Mutating a nanobody against a carrier domain protein

The starting design is a nanobody (VHH) that rests its three CDR loops against helices and loops of its target, a carrier domain-containing protein from Pseudomonadota. Every structure and every effect of a mutation here is computed, not measured.

Target: MKTETMLIQILESVIGVKKVTGDTRFLDIGGNSLNLVEVLKQIKAKTGVAPSPRLFFDKTRSTVAALSAEIDTLREMSSAAAPVAG

Starting nanobody: QVQLQESGGGLVQSGGSLRLSCAASRNISILVIMGWYRQAPGNQRELVASILDDSITFYVDSVKGRFTISRDIAENTVYLQMNSLNPEDTAVYYCKGIEWRLFNLFEYWGKGTQVTVSS

Numbering runs sequentially along each chain, not by an antibody scheme. CDR1 lies against target V37, P53 and R54, while CDR2 spans target N32, S33 and L34 as well as P53, R54 and F57. CDR3 follows the target loop from V49 to S52 and reaches the helices nearby. Mutations always refer to the nanobody, and each round starts from the running best.

Q: In round 1, binder L52 sits against target P53 and F57. What does L52N do?

A: It is predicted to diminish binding sharply and is dropped. No reliable pose emerges, but a polar amide is probably a poor substitute for leucine against these nonpolar rings.

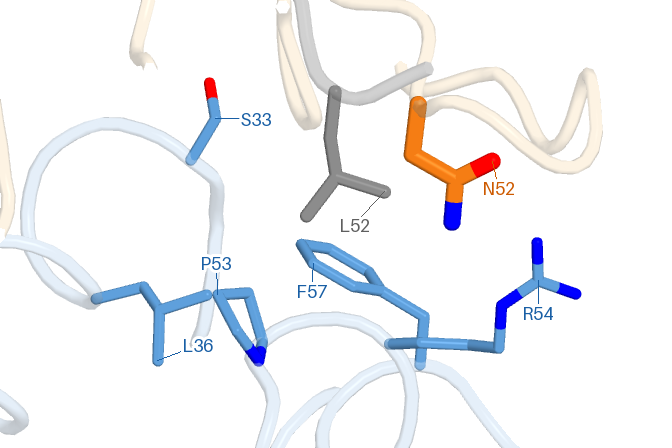
L52N near target S33, P53 and F57, with the old side chain gray, the new one orange and target residues blue. In every panel, a dashed line is a polar contact in that particular model; the discussion ignores those that don't recur across predictions.

Q: Round 2 makes I56L+L105N. Binder I56 touches target F57, and binder L105 touches target L40 and A50. How does the pair fare?

A: This design is expected to be a much weaker binder and is set aside. Its placement is uncertain. Putting asparagine on a hydrophobic patch is a plausible cause, though the mutations cannot be separated.

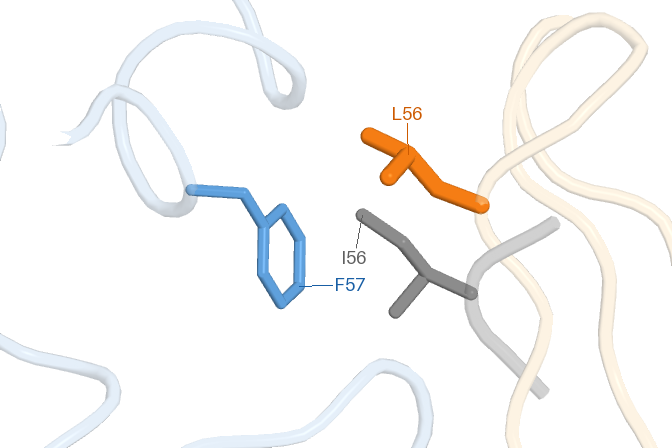
I56L beside target F57.

Q: Binder I33 contacts target V37, and binder F58 covers target N32 and L34. What follows from I33M+F58P in round 3?

A: The pair is predicted to diminish binding greatly, so the starting design stays. The complex cannot be modelled with confidence. Proline may distort the CDR2 backbone, or methionine may fit poorly.

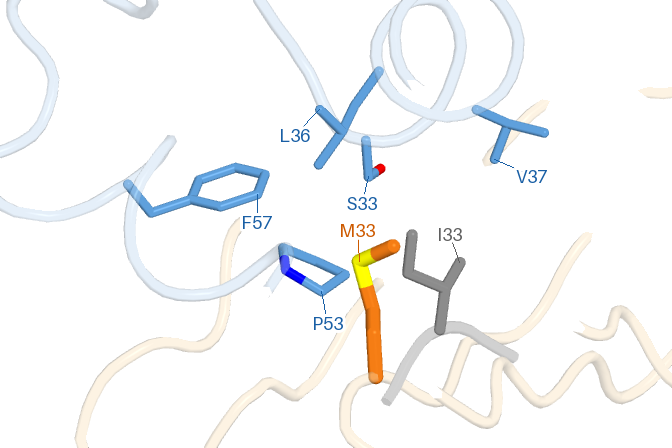
I33M near target L36, V37 and P53.

Q: Round 4 tries W100E+N104T. Binder W100 lies along target A50 to P53 and hydrogen bonds to the backbone there, while binder N104 hydrogen bonds to target K44. What happens?

A: A weaker binder is expected, and neither mutation is kept. There is no dependable pose to inspect. Glutamate lacks tryptophan's broad ring and its NH donor, and threonine may fall short of the lysine, so either could contribute.

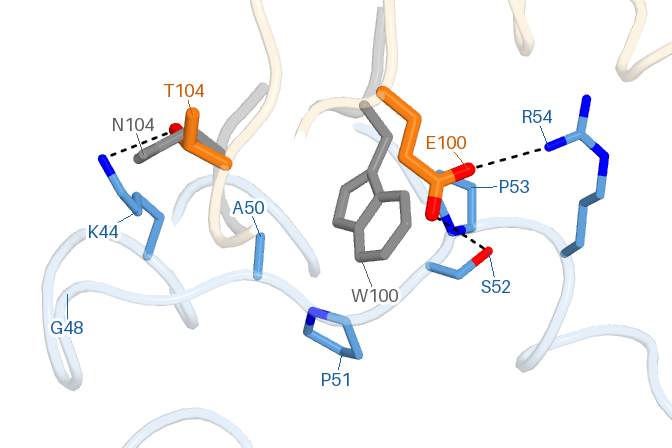
W100E+N104T with target K44, G48 and A50 to R54.

Q: Round 5 makes F58N, replacing the ring that rests on target N32 and L34. What is the effect?

A: F58N is predicted to boost binding greatly and gives the new running best. Binder N58 keeps those contacts and adds hydrogen bonds to the side chain and backbone of target S33. The amide probably satisfies polar groups that phenylalanine could not. A close approach between the positive charges of binder K96 and target K41 also disappears.

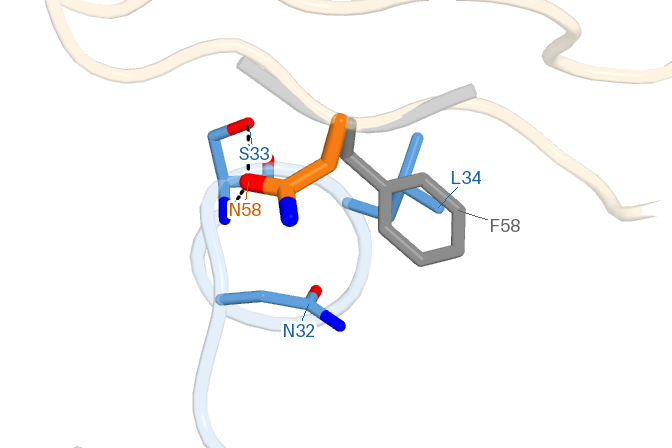
F58N beside target N32, S33 and L34.

Q: With F58N in place, round 6 makes I56G, removing a side chain that touches target F57. How does binding respond?

A: The mutation is predicted to diminish binding and is discarded. The glycine backbone hydrogen bonds to target S33, but the contact with target F57 is gone, and binder K96 again nears target K41. The new bond apparently does not repay the lost hydrophobic packing.

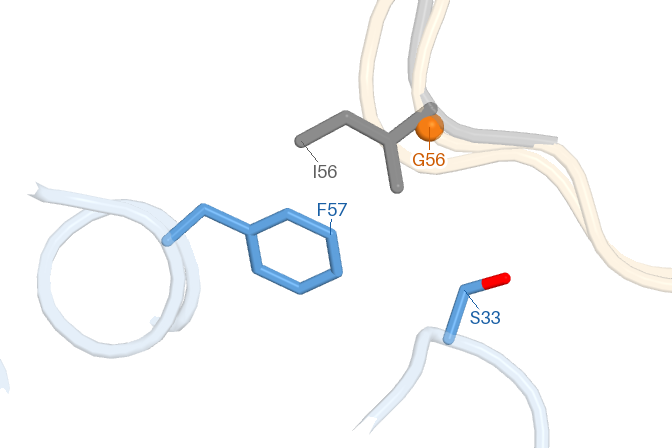
I56G with target S33 and F57.

Q: Binder N58 touches target N32 and L34 and hydrogen bonds to target S33. What does N58Y do in round 7?

A: The variant is expected to be a weaker binder, so asparagine stays. Tyrosine still meets target N32 and L34, but the bonds to S33 vanish and binder K96 approaches target K41. Its hydroxyl is probably too far out to replace the amide.

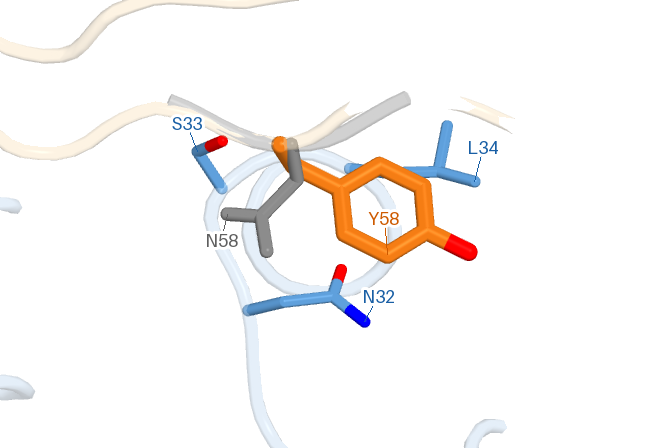
N58Y beside target N32, S33 and L34.

Q: Round 8 makes I56S, again at the isoleucine lying against target F57. What does serine bring?

A: It is predicted to diminish binding severely and is not retained. Serine finds no stable partner, binder V32 and D53 lose their packing against target R54, and binder L52 leaves target P53. The isoleucine may help seat this whole patch.

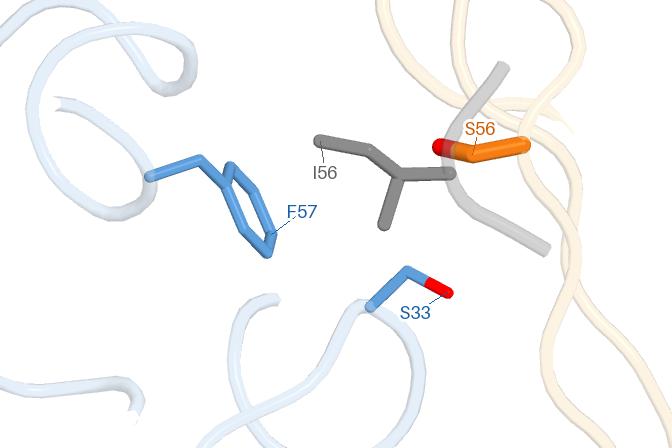
I56S with target S33 and F57.

Q: Binder V32 contacts target P53 and R54, and binder L52 contacts target P53 and F57. How does V32A+L52M fare in round 9?

A: A far weaker binder is expected, and the running best stands. Alanine only grazes target P53, while methionine reaches target P53, R54 and F57. Lost bulk at binder position 32 or the greater flexibility of methionine could be responsible.

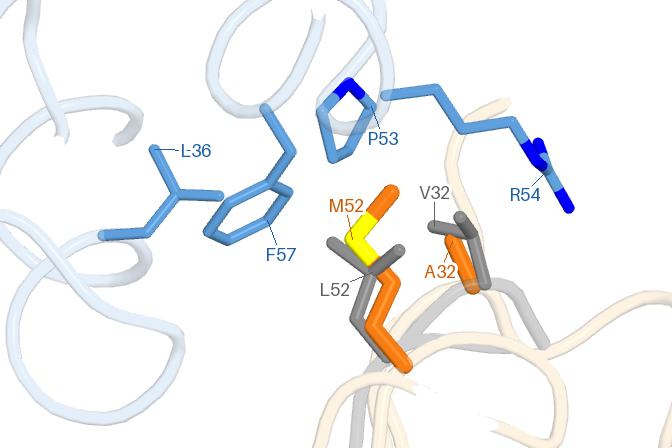
V32A+L52M near target P53, R54 and F57.

Q: Round 10 makes D53V+I98G. Binder D53 forms a salt bridge with target R54, and binder I98 touches target V37. What results?

A: Together they are predicted to diminish binding heavily, and both are dropped. No trustworthy pose is available. Valine cannot form the salt bridge and glycine has no side chain to pack, so either loss may matter.

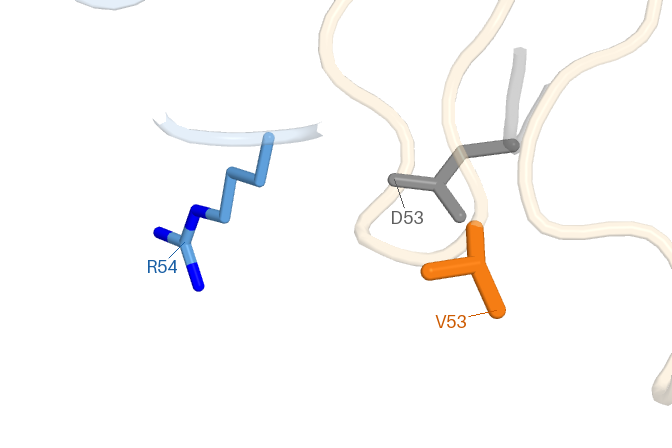
D53V beside target R54.

Q: Binder F103 touches target V49, L74, M77 and S78 and shares a backbone hydrogen bond with target A50, whereas binder F106 has no lasting target contact. What does F103P+F106Y do in round 11?

A: This design is expected to be a stronger binder and becomes the running best. Proline retains target V49, L74 and the backbone bond, and tyrosine makes no stable contact. The contacts do not explain the gain. Proline may stiffen CDR3 in a useful shape, but neither mutation can be credited alone.

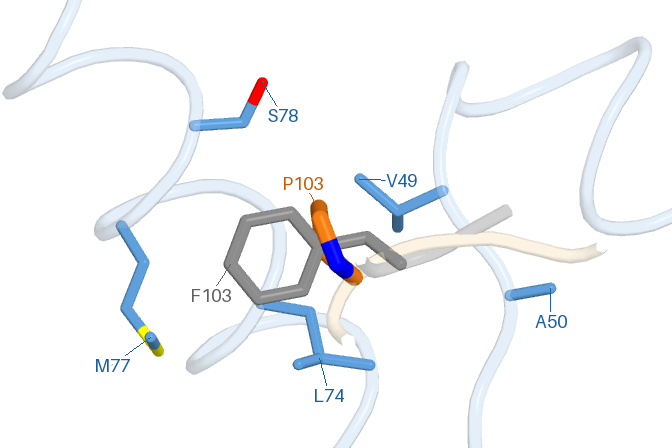
F103P with target V49, A50, L74, M77 and S78.

Q: Round 12 makes I51K, at a CDR2 residue that only brushes target S33. What is the outcome?

A: I51K is predicted to boost binding and is carried forward. Lysine also just brushes target S33, and binder D53 loses its packing against target R54 while keeping the salt bridge. Nothing here accounts for the improvement, which may be an indirect effect on the loop.

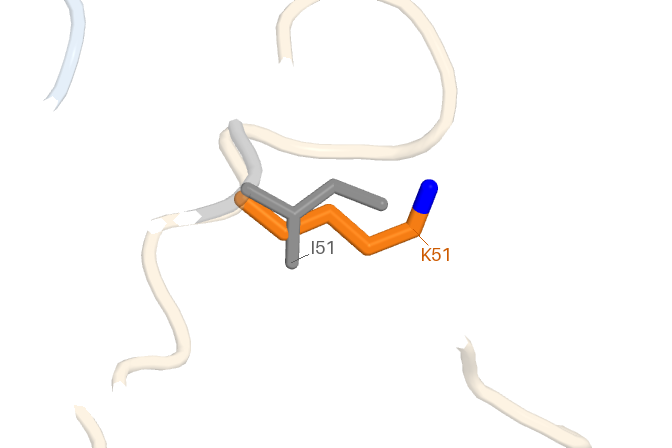
I51K, with no target residue close enough to be drawn.

Q: Binder Y59 makes only glancing contact with target L34. What comes of Y59G in round 13?

A: The result is expected to be a much weaker binder, so tyrosine remains. Glycine instead grazes target F57, and contacts shift around it: binder L52 trades target P53 for S33, and binder N58 loses target N32 and its own backbone's bond to target S33. The tyrosine probably helps hold CDR2 in position.

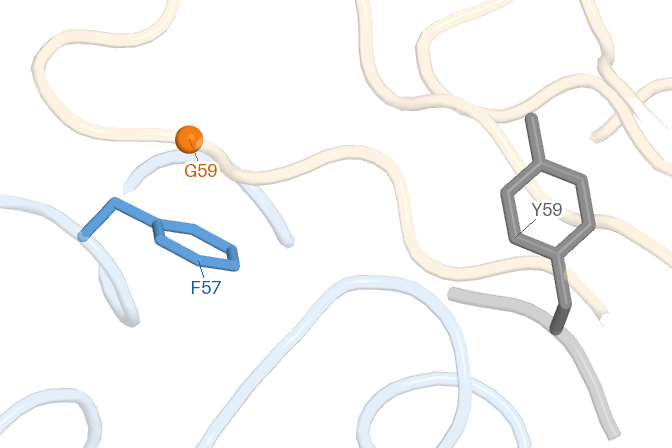
Y59G near target F57, with the old binder laid onto the new pose.

Q: Round 14 makes S50L+W100H. Binder S50 touches target S33 and L34 and hydrogen bonds with S33. Binder W100 covers target P51 to P53 and bonds to the backbone of target A50. What happens?

A: The pair is predicted to diminish binding sharply and is rejected. Histidine preserves tryptophan's contacts with a smaller ring. Leucine reaches target V37 but loses serine's side-chain bond to the target S33 backbone, and the backbone of binder N58 also lets go of S33. Crowding by leucine or reduced ring area could explain the decline.

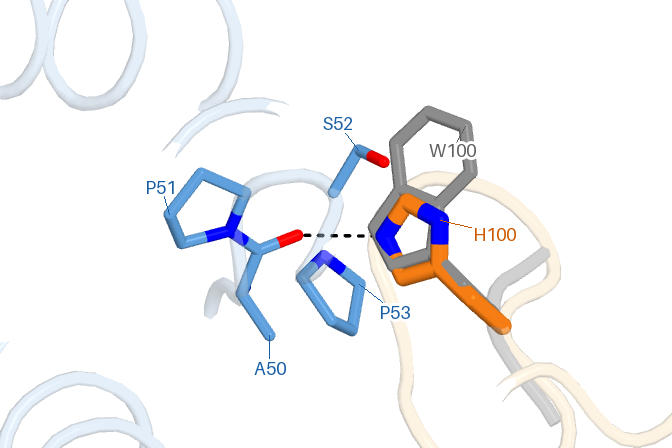
W100H along target A50, P51, S52 and P53.

Q: Round 15 tries I56W, at the isoleucine that meets target F57. How does tryptophan compare?

A: It is predicted to leave binding about the same, and the running best keeps isoleucine. Tryptophan holds target F57 and also reaches target L27. Taken with glycine and serine, this suggests that hydrophobic cover of F57 matters, while extra bulk adds little.

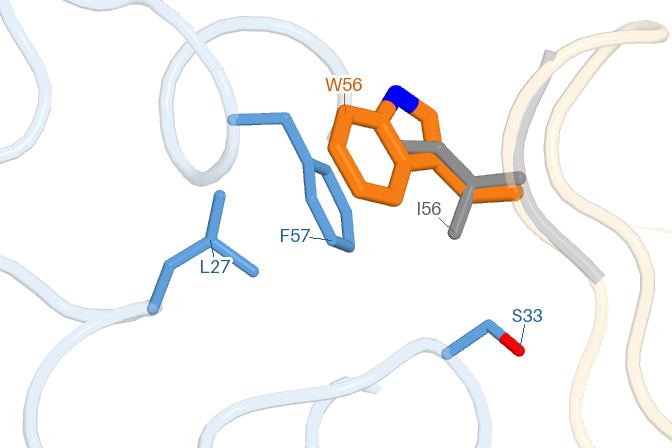
I56W with target L27, S33 and F57.

Q: Binder N58 lies against target N32 and L34 and bonds to target S33 through both side chain and backbone. What does N58F do in round 16?

A: A far weaker binder is expected, and asparagine is retained. Phenylalanine touches only target N32, with no hydrogen bonds to S33. This mirrors round 5 and supports the inference that those bonds are what make asparagine valuable.

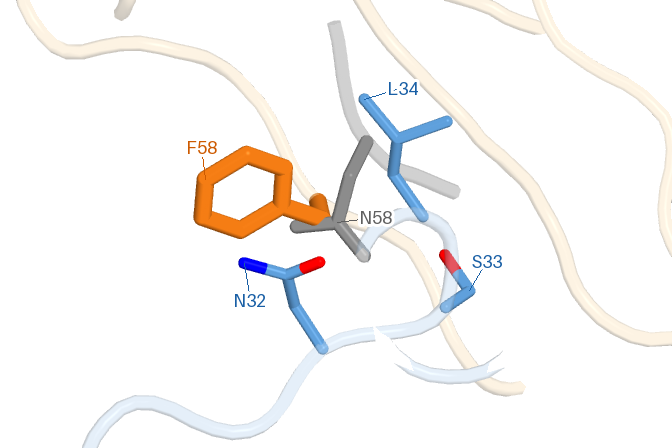
N58F beside target N32, S33 and L34.

Q: Round 17 makes S50N, where serine touches target S33 and L34 and hydrogen bonds with S33. What is the effect?

A: Predicted binding is essentially unchanged, so serine stays. Asparagine keeps both neighbors and bonds to the side chain and backbone of target S33. The binder backbone at positions 50 and 58 stops bonding to S33, and binder L47 leaves target V37, so gains and losses may cancel.

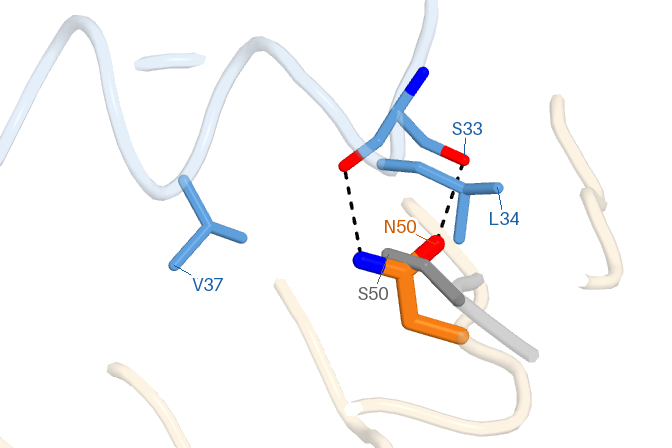
S50N with target S33, L34 and V37.

The overall best is the round 12 design, I51K+F58N+F103P+F106Y. Its interface is modelled with confidence, and it is expected to be a much stronger binder than the starting nanobody.

Final nanobody: QVQLQESGGGLVQSGGSLRLSCAASRNISILVIMGWYRQAPGNQRELVASKLDDSITNYVDSVKGRFTISRDIAENTVYLQMNSLNPEDTAVYYCKGIEWRLPNLYEYWGKGTQVTVSS

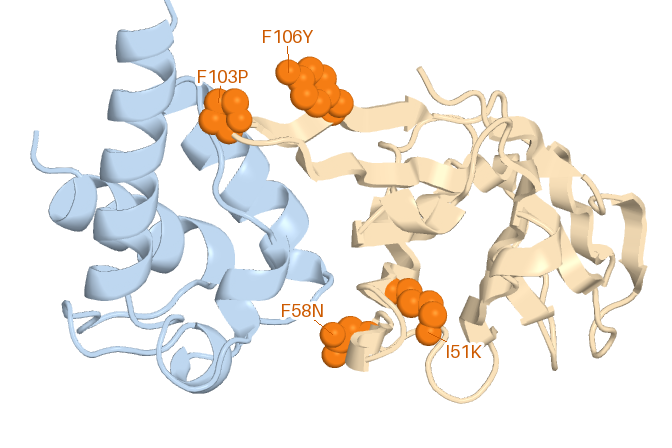
The final complex, with the target pale blue, the binder pale orange and side chains that differ from the start as orange spheres.

Against this target, the predictions favor compact polar side chains facing target S33: asparagine at binder position 58, and serine or asparagine at 50. Around target P53 and F57 they favor hydrophobic cover, with leucine at binder position 52 and isoleucine or tryptophan at 56.

The favored design also keeps nonpolar binder V32, I33, I98 and L105 against the target helices, acidic binder D53 opposite target R54, and binder W100 and N104 along the target loop, although these were changed only in pairs. Binder K51 is favored, as are P103 and Y106 together, for reasons the contacts leave open. The predictions argue against aromatic rings at binder position 58, asparagine at 52, glycine or serine at 56, and glycine in place of binder Y59, which seems to support the interface while hardly touching the target.